# Designing a nanobody against GlcG

The target is the GlcG protein from Pseudomonadota.

Target sequence: MTDDDVKAMAAAAEAHAREHHWNVTIAIVDDGGHLLHLHRLEGAGASTAEMATGKARTAVLGRRETKVYEDTIKQGRTAFLSAPLTAMLEGGVPIFVGADIVGAVGVSGVKSEQDAQIARAGIAALGIENV

Starting nanobody, numbered sequentially along the chain: QVQLQESGGGLVQAGGSLRLSCTTSGLTFGGYRVSWFRQAPGEEREFVGAIYASGVVTDYADSVKGRFTISRDNAKNTFYLQMNSLKTEDTAVYYCAARRALVRDRSESYYYWGQGTQVTVSS

Folding the sequences together gives this model.
Amino acid sequence: MTDDDVKAMAAAAEAHAREHHWNVTIAIVDDGGHLLHLHRLEGAGASTAEMATGKARTAVLGRRETKVYEDTIKQGRTAFLSAPLTAMLEGGVPIFVGADIVGAVGVSGVKSEQDAQIARAGIAALGIENV
Amino acid sequence: QVQLQESGGGLVQAGGSLRLSCTTSGLTFGGYRVSWFRQAPGEEREFVGAIYASGVVTDYADSVKGRFTISRDNAKNTFYLQMNSLKTEDTAVYYCAARRALVRDRSESYYYWGQGTQVTVSS
């Protein structure tokens, strides 16, 4: 991912959050789960910085929306609590180009569905098909 | 194969307007970033601005902010540069260029270039 692509996704996610008056942290990571962008909007709780980062990292390493892990645990497969992944909570969305994972966006600070909506709005800025 | 062709260049008076077009072929649906660049004689190429396949536009170069607007048509094969309040320093060859958005490897981040179109702004 280039700096310009990261900036475009970050700006679109932030604009979506501000349009709805949602105070969140937005994190973007590369295909190895390493941080490329982190912005805690004014009014977002301090814990959201680590939560957004963890959601992004778990989404890219697991190659899944983090909602999948939340739902799996909620449905009774508590063995997933021993997995070496963090922030298994909705709001992390992986980015694919075809079959290739290139990174992820993680968002935290509002309802989990809204967190994921912000992440998807960021990814949609690039006009790629596989979100 | 990706191909780009600029058109709409010409001679225009200072304070006037001009619209450049970039017709594209071979771009796969989505996943490209189309940029406008310009180069005056004896100078280095200058980034003007870019648009993603979604229609999202990047920040413009400071020298053109508020005067230039990038857009695309609904058919996704043509991109535009609207130039208003033109100045003599806007005189240059204007290029459109495309690269893939989101690549795994920098070797995949190369630009496909158009041939360029001349814009001349007279006082």

Every structure and binding outcome here is computed from modelled complexes, not measured.

## CDR2 and the target's aspartates

Round 1 tries Y52I+R99V. The binder's Tyr52 hydrogen-bonds to target Asp4 and Asp5 and lies against Ala8 and Leu126, while its Arg99 hydrogen-bonds to target Thr2 and pairs with Asp5. Is this variant worth synthesizing for tighter binding?

No, it is predicted to bind far worse, so the starting design remains the template, the design on which changes are made. No reliable pose emerges, probably because neither aliphatic side chain can supply the lost polar bonds.

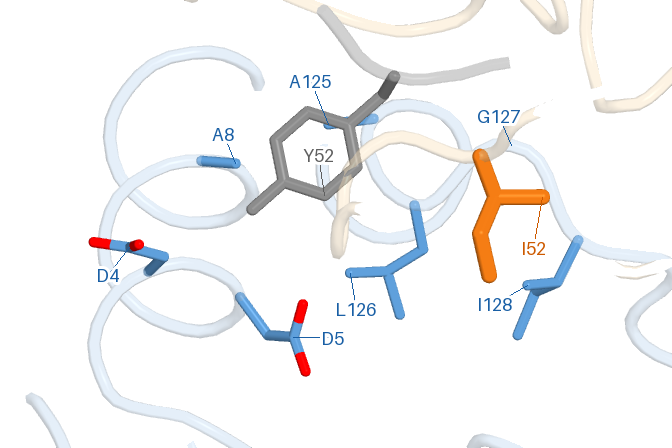
Y52I is shown with the old side chain gray, the new one orange and target residues, including Asp4, Asp5, Ala8 and Leu126, blue. Each close-up shows one of several predicted models, with close polar atoms joined by dashes; the text counts only contacts that most of the models share.

Round 2 tries V56T+R106P. The binder's Val56 rests against target Ala125, and its Arg106 has no lasting contact. Is this variant a weaker or stronger partner?

Stronger, the prediction suggests, and it becomes the template. Thr56 keeps the packing and adds a hydrogen bond to Ala125's backbone, while Pro106 stays off the target. Elsewhere, binder Leu102 trades target Val102 for Met9, and binder Arg104 gains a salt bridge to target Asp31 while losing its packing against Asp100. The new hydroxyl may help, as may a stiffer loop from proline.

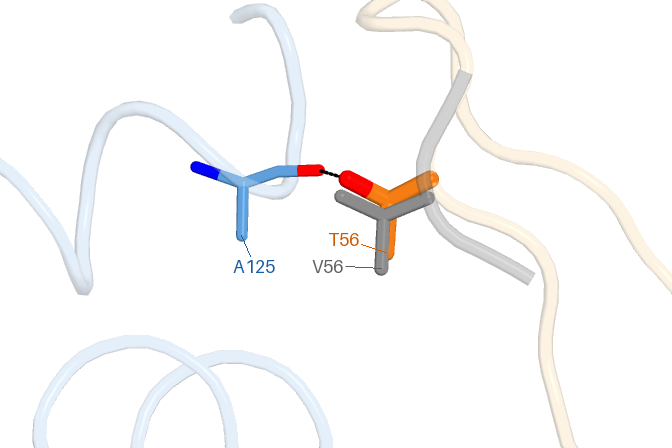
V56T is shown beside target Ala125.

Round 3 tries R99W+P106I. The binder's Arg99 bonds to target Thr2 and Asp5, whereas its Pro106 has no steady partner. Should this variant be a priority to make?

No, predicted binding falls sharply. The model finds no dependable placement, plausibly because tryptophan brings bulk without the positive charge that suits Asp5.

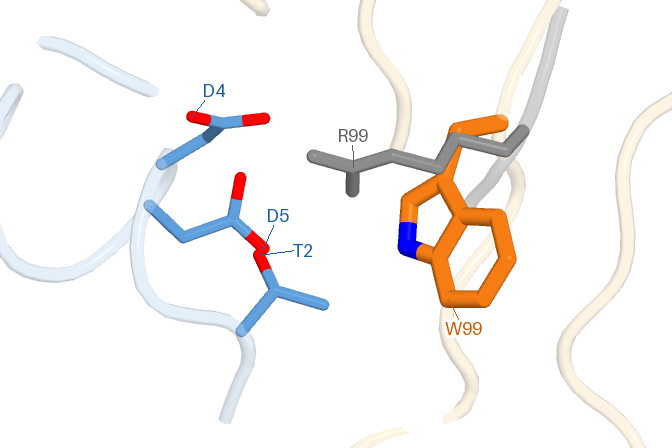
R99W is overlaid on the template's pose near target Thr2, Asp4 and Asp5.

Round 4 tries G30V+Y52R. The binder's Gly30 grazes target Gly127, and its Tyr52 bonds to target Asp5 and covers Ala8 and Leu126. How would you characterise the effect?

Very unfavourable: computed binding suffers, and the pose is uncertain. Although arginine could pair with an aspartate, it may replace the ring poorly on this nonpolar surface. Valine might also strain the backbone at position 30.

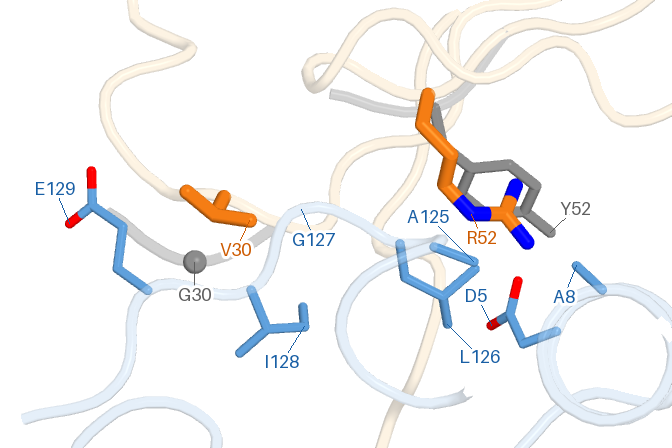
G30V+Y52R is overlaid on the template's pose near target Asp5, Ala8, Leu126 and Gly127.

Round 5 tries R33N+Y52I. The binder's Arg33 forms a salt bridge with target Asp4, and its Tyr52 engages neighbouring Asp5. Is this variant worth making for a tighter complex?

No, it is expected to bind much more weakly. No convincing complex forms, perhaps because two adjacent aspartates lose a partner at once.

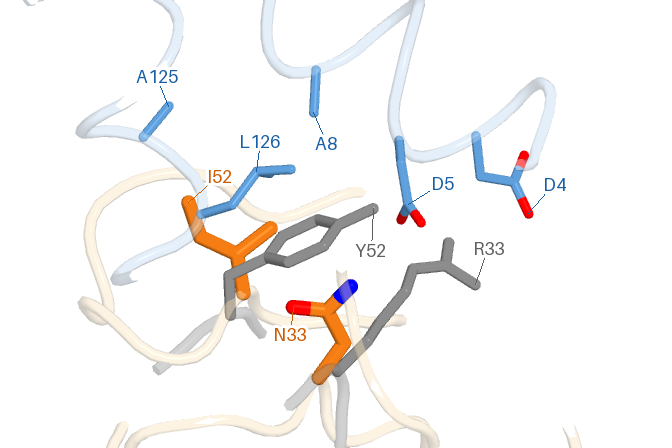
R33N+Y52I is overlaid on the template's pose near target Asp4, Asp5, Ala8 and Leu126.

## CDR3 and the hydrophobic patch

Round 6 tries T56V+L102V. The binder's Thr56 bonds to target Ala125. Its Leu102 nestles among target Met1, Met9, Leu126 and Ile128, with a backbone hydrogen bond to Asp5. Does this make a weaker or stronger partner?

Much weaker, by prediction, with no trustworthy pose. Valine removes the hydroxyl at position 56 and may be too short to fill the patch from position 102.

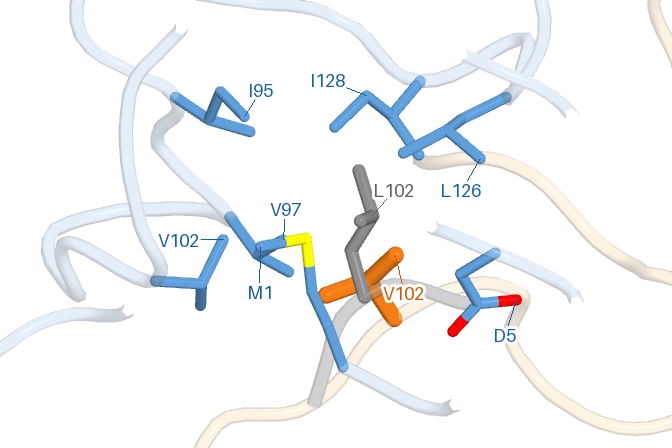
L102V is shown among target Met1, Ile95, Val97, Leu126 and Ile128.

Round 7 tries F29M+R104I. The binder's Phe29 has no steady contact, and its Arg104 pairs with target Asp31. Does this variant deserve priority?

Not particularly: predicted binding is about the same, and the template stays. Met29 brushes target Glu129, while Ile104 meets target Val102 and bonds backbone to backbone with Met1. These contacts may offset the lost salt bridge, or the bridge may matter little.

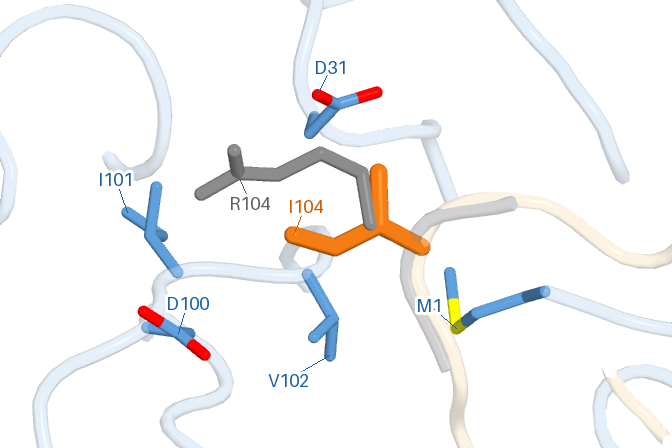
R104I is shown near target Met1, Asp31, Asp100 and Val102.

Round 8 tries R99H+L102F. The binder's Arg99 holds target Thr2 and Asp5, and its Leu102 occupies the hydrophobic patch. What is the effect on binding?

Strongly unfavourable in the model, which yields no reliable pose. Histidine is shorter than arginine and mostly neutral, so it probably cannot keep the salt bridge, and phenylalanine's rigid ring may fit the patch poorly.

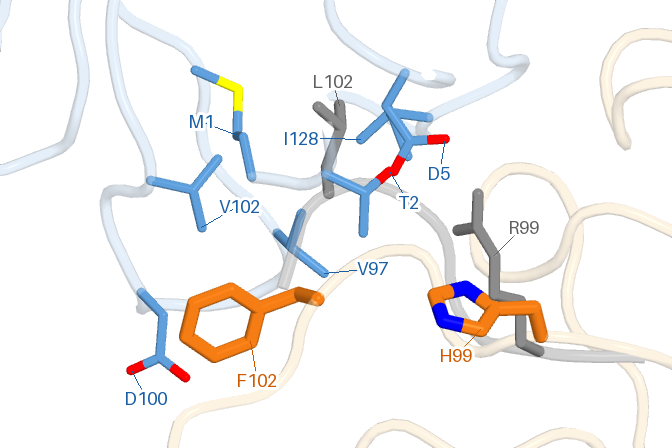
R99H+L102F is overlaid on the template's pose near target Met1, Thr2, Asp5 and Ile128.

Round 9 tries T56V+R99L. The binder's Thr56 bonds to target Ala125, and its Arg99 to target Thr2 and Asp5. Is synthesis worthwhile if tighter binding is the goal?

No, predicted binding is far worse, and the placement is unresolved. The starting design docks with Val56, so losing arginine's charge and hydrogen bonding is the likelier cause.

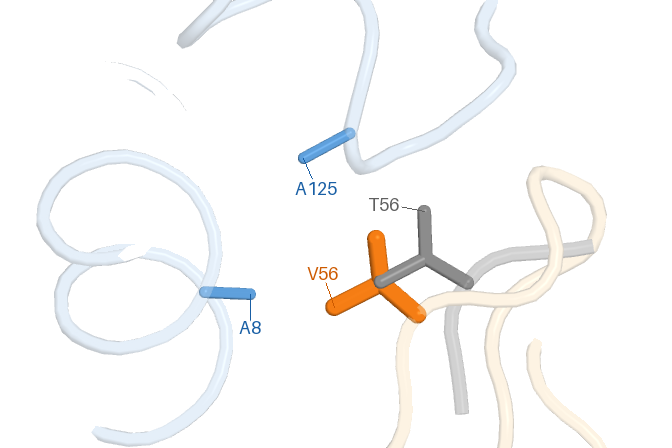
T56V is shown near target Ala8 and Ala125.

Round 10 tries A101L+L102T. The binder's Ala101 lightly touches target Asp5, Val97 and Ile128, next to where its Leu102 enters the patch. Is the resulting partner weaker or stronger?

Far weaker, it appears from the computation, and no clear pose remains. Threonine puts a short, polar group on a greasy surface, while leucine at 101 may crowd the loop.

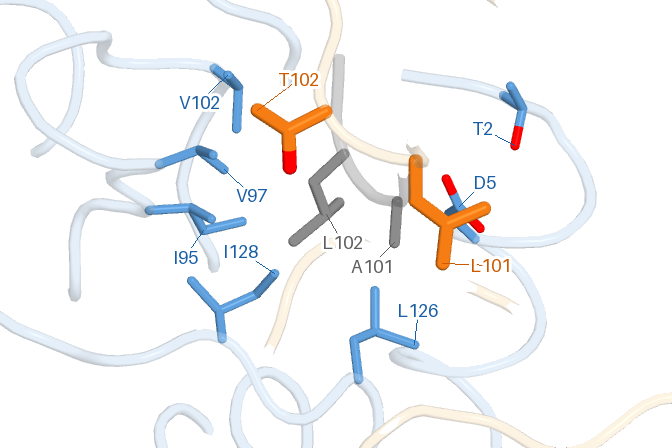
A101L+L102T is overlaid on the template's pose near target Asp5, Val97, Leu126 and Ile128.

Round 11 tries Y52F+R104Q. The binder's Tyr52 bonds to target Asp5 and covers Ala8 and Leu126, and its Arg104 pairs with target Asp31. Should this variant be prioritized?

No, modelled binding drops steeply, without a credible pose. Phenylalanine keeps the ring but lacks the hydroxyl. Since round 7 tolerates losing Arg104, suspicion falls on that hydroxyl, though glutamine is not tested alone.

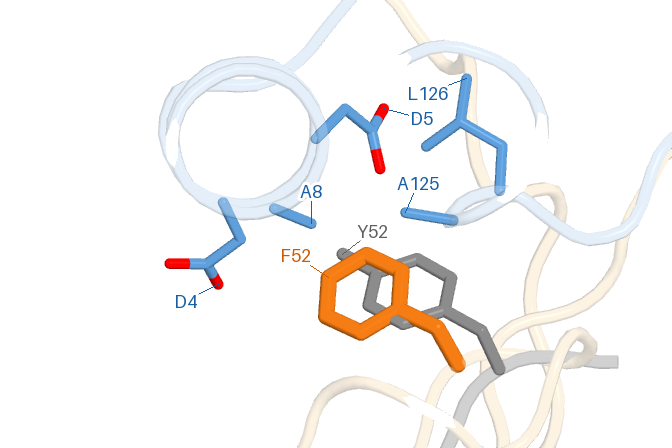
Y52F is shown near target Asp4, Asp5, Ala8 and Leu126.

Round 12 tries R99Y+L102M. The binder's Arg99 bonds to target Thr2 and Asp5, and its Leu102 contacts target Met1, Met9, Leu126 and Ile128. How does binding respond?

Very unfavourably, according to the prediction, which leaves the pose in doubt. Tyrosine cannot form the salt bridge, and flexible methionine may fill the patch less snugly than leucine.

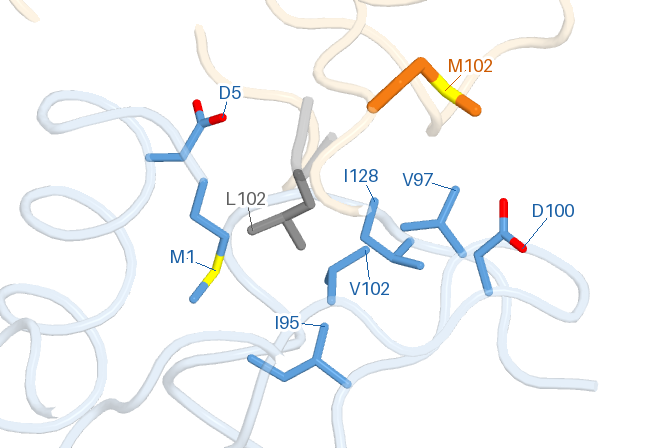
L102M is overlaid on the template's pose near target Met1, Ile95, Val97 and Ile128.

Round 13 tries F29Y+L102I. The binder's Phe29 lacks a steady partner, while its Leu102 sits in the patch and bonds through its backbone to target Asp5. Is this one worth synthesizing for higher affinity?

No, it is predicted to bind worse. Tyr29 skims target Glu129. Ile102 stays in the patch and reaches target Val97 and Val102, but loses Met9 and the hydrogen bond to Asp5. Side-chain shape seems to matter as well as hydrophobicity, although F29Y may contribute.

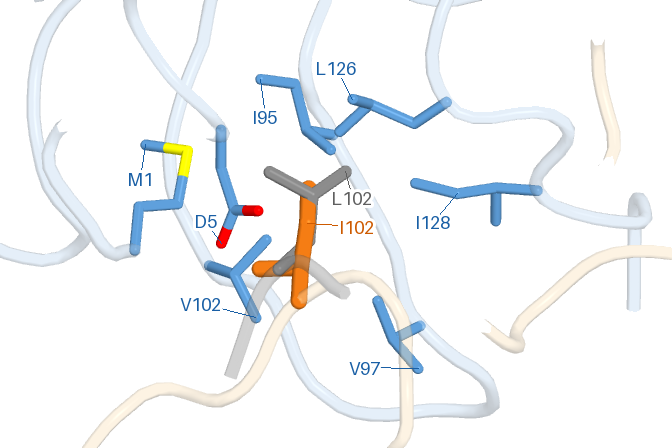
L102I is shown among target Met1, Asp5, Val97, Val102, Leu126 and Ile128.

## The flanks of CDR2 and CDR3

Round 14 tries T56V+P106Y. The binder's Thr56 hydrogen-bonds to the backbone of target Ala125, and its Pro106 makes no lasting contact. Is this a weaker or stronger partner?

Weaker, the model suggests. Val56 keeps only the packing, while Tyr106 bonds to the backbone of target Met1 and leans on Thr2. Those gains apparently fail to make up for losing the hydroxyl, proline's rigidity or both.

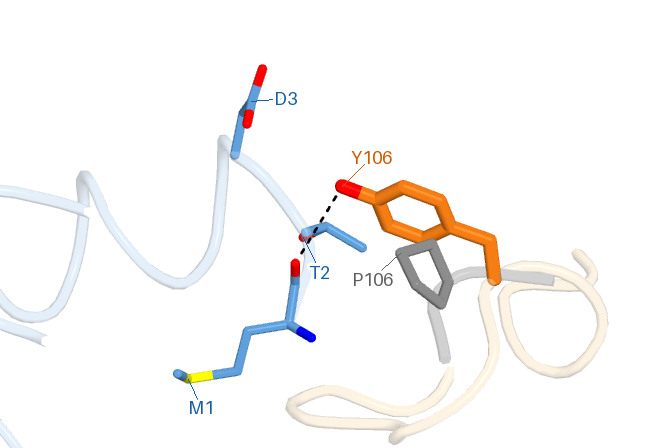
P106Y is shown beside target Met1, Thr2 and Asp3.

Round 15 tries A53T+V57Y. The binder's Ala53 grazes target Leu126 and Gly127, and its Val57 has no steady contact. Should this variant move up the list to make?

Yes, predicted binding rises, and it becomes the template. Thr53 touches as lightly as alanine, but Tyr57 now lies against target Ala8 and Ala11. Their small side chains probably leave room for a ring along the helix, though the two changes are not separated.

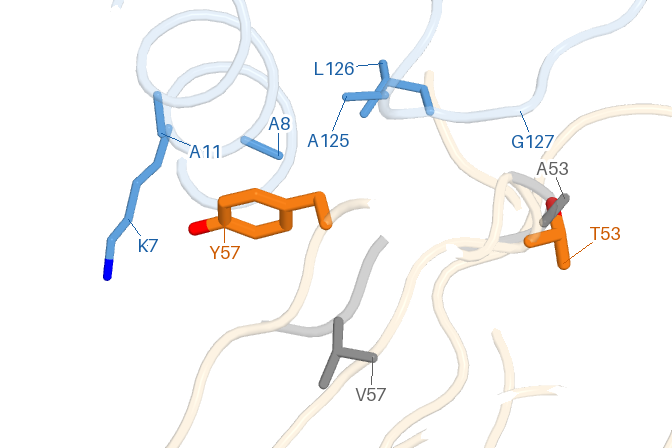
A53T+V57Y is shown near target Ala8, Ala11, Leu126 and Gly127.

## CDR3 and the target's N terminus

Round 16 tries R104G+Y110S. The binder's Arg104 forms a salt bridge with target Asp31, and its Tyr110 has no regular contact. How would you describe the effect?

Favourable: computed binding improves, and both changes join the template. Gly104 just brushes target Thr2, and Ser110 stays clear. However, binder Leu102 gains a backbone hydrogen bond with target Met1, and both it and binder Val103 now press on target Val97. Glycine may let the loop settle closer, though serine could also act indirectly.

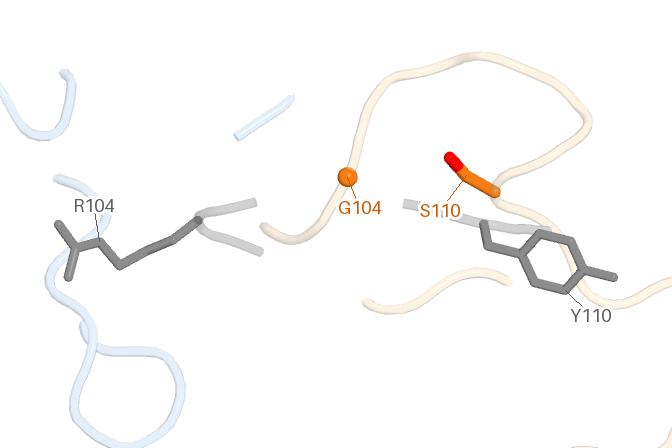
R104G+Y110S is shown with the old binder laid onto the new pose and no target residue close enough to draw.

Round 17 tries L102W+P106H. The binder's Leu102 now contacts target Met1, Asp5, Ile95, Val97, Val102, Leu126 and Ile128, while its Pro106 grazes target Thr2. Is this variant worth making for tighter binding?

No, it is expected to bind worse, and the template stays. Trp102 reaches target Val6, Met9 and Leu36 but gives up Val97 and Ile128, and His106 bonds to target Asp4. Salt bridges from binder Asp59 to target Lys7 and from binder Arg99 to target Asp4 disappear. The bulky ring may gain local contacts by shifting the rest of the interface.

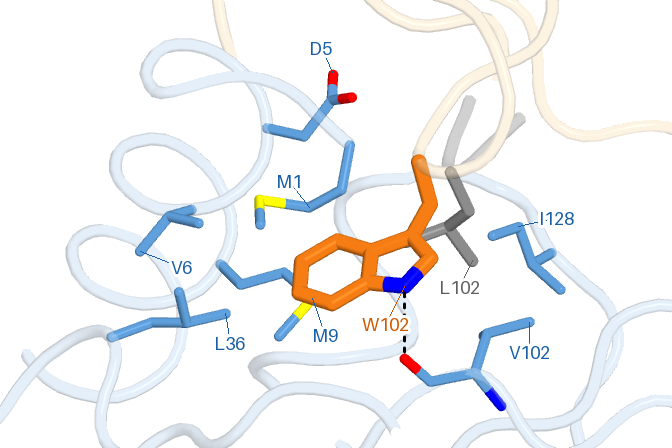
L102W is shown among target Met1, Val6, Met9, Leu36 and Val102.

## The whole interface

The best design comes from round 16. It carries A53T+V56T+V57Y+R104G+R106P+Y110S and is predicted to bind far better than the start, with a confidently modelled interface.

Final sequence: QVQLQESGGGLVQAGGSLRLSCTTSGLTFGGYRVSWFRQAPGEEREFVGAIYTSGTYTDYADSVKGRFTISRDNAKNTFYLQMNSLKTEDTAVYYCAARRALVGDPSESSYYWGQGTQVTVSS

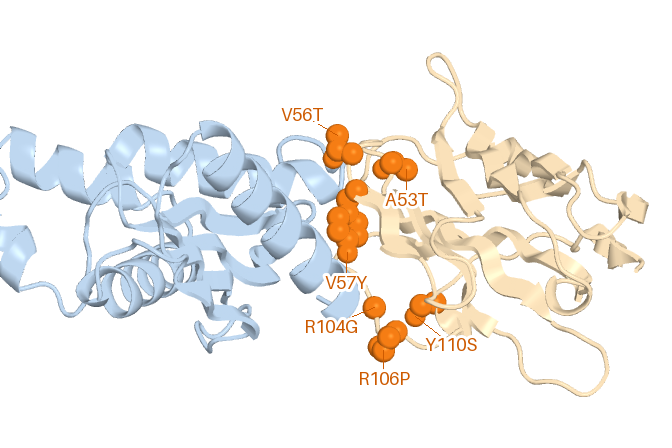
The final complex shows the target in pale blue, the binder in pale orange and side chains that differ from the start as orange spheres.

The predictions favor a binder that meets the target's acidic N-terminal region with charge and hydrogen bonds: Arg33 for target Asp4, Arg99 for target Thr2, Asp4 and Asp5, and Tyr52, with a hydroxyl for target Asp5 and a ring for Ala8 and Leu126. They also favor leucine at binder position 102, filling the patch around target Met1, Ile95, Val97, Val102, Leu126 and Ile128.

Around that core, the favored binder has an aromatic side chain at 57 over target Ala8 and Ala11, an acidic one at 59 facing target Lys7, and glycine at 104 and proline at 106 in CDR3. Threonine is favored at 56, although its hydrogen bond is not among the final model's main contacts. Because changes come in pairs, each single-position preference is an inference.

The predictions argue against removing the charge at binder positions 33 or 99, replacing Tyr52 even with phenylalanine, or swapping Leu102 for a smaller, polar, bulkier or differently shaped side chain. They favor adding contacts at the edges while keeping this core intact.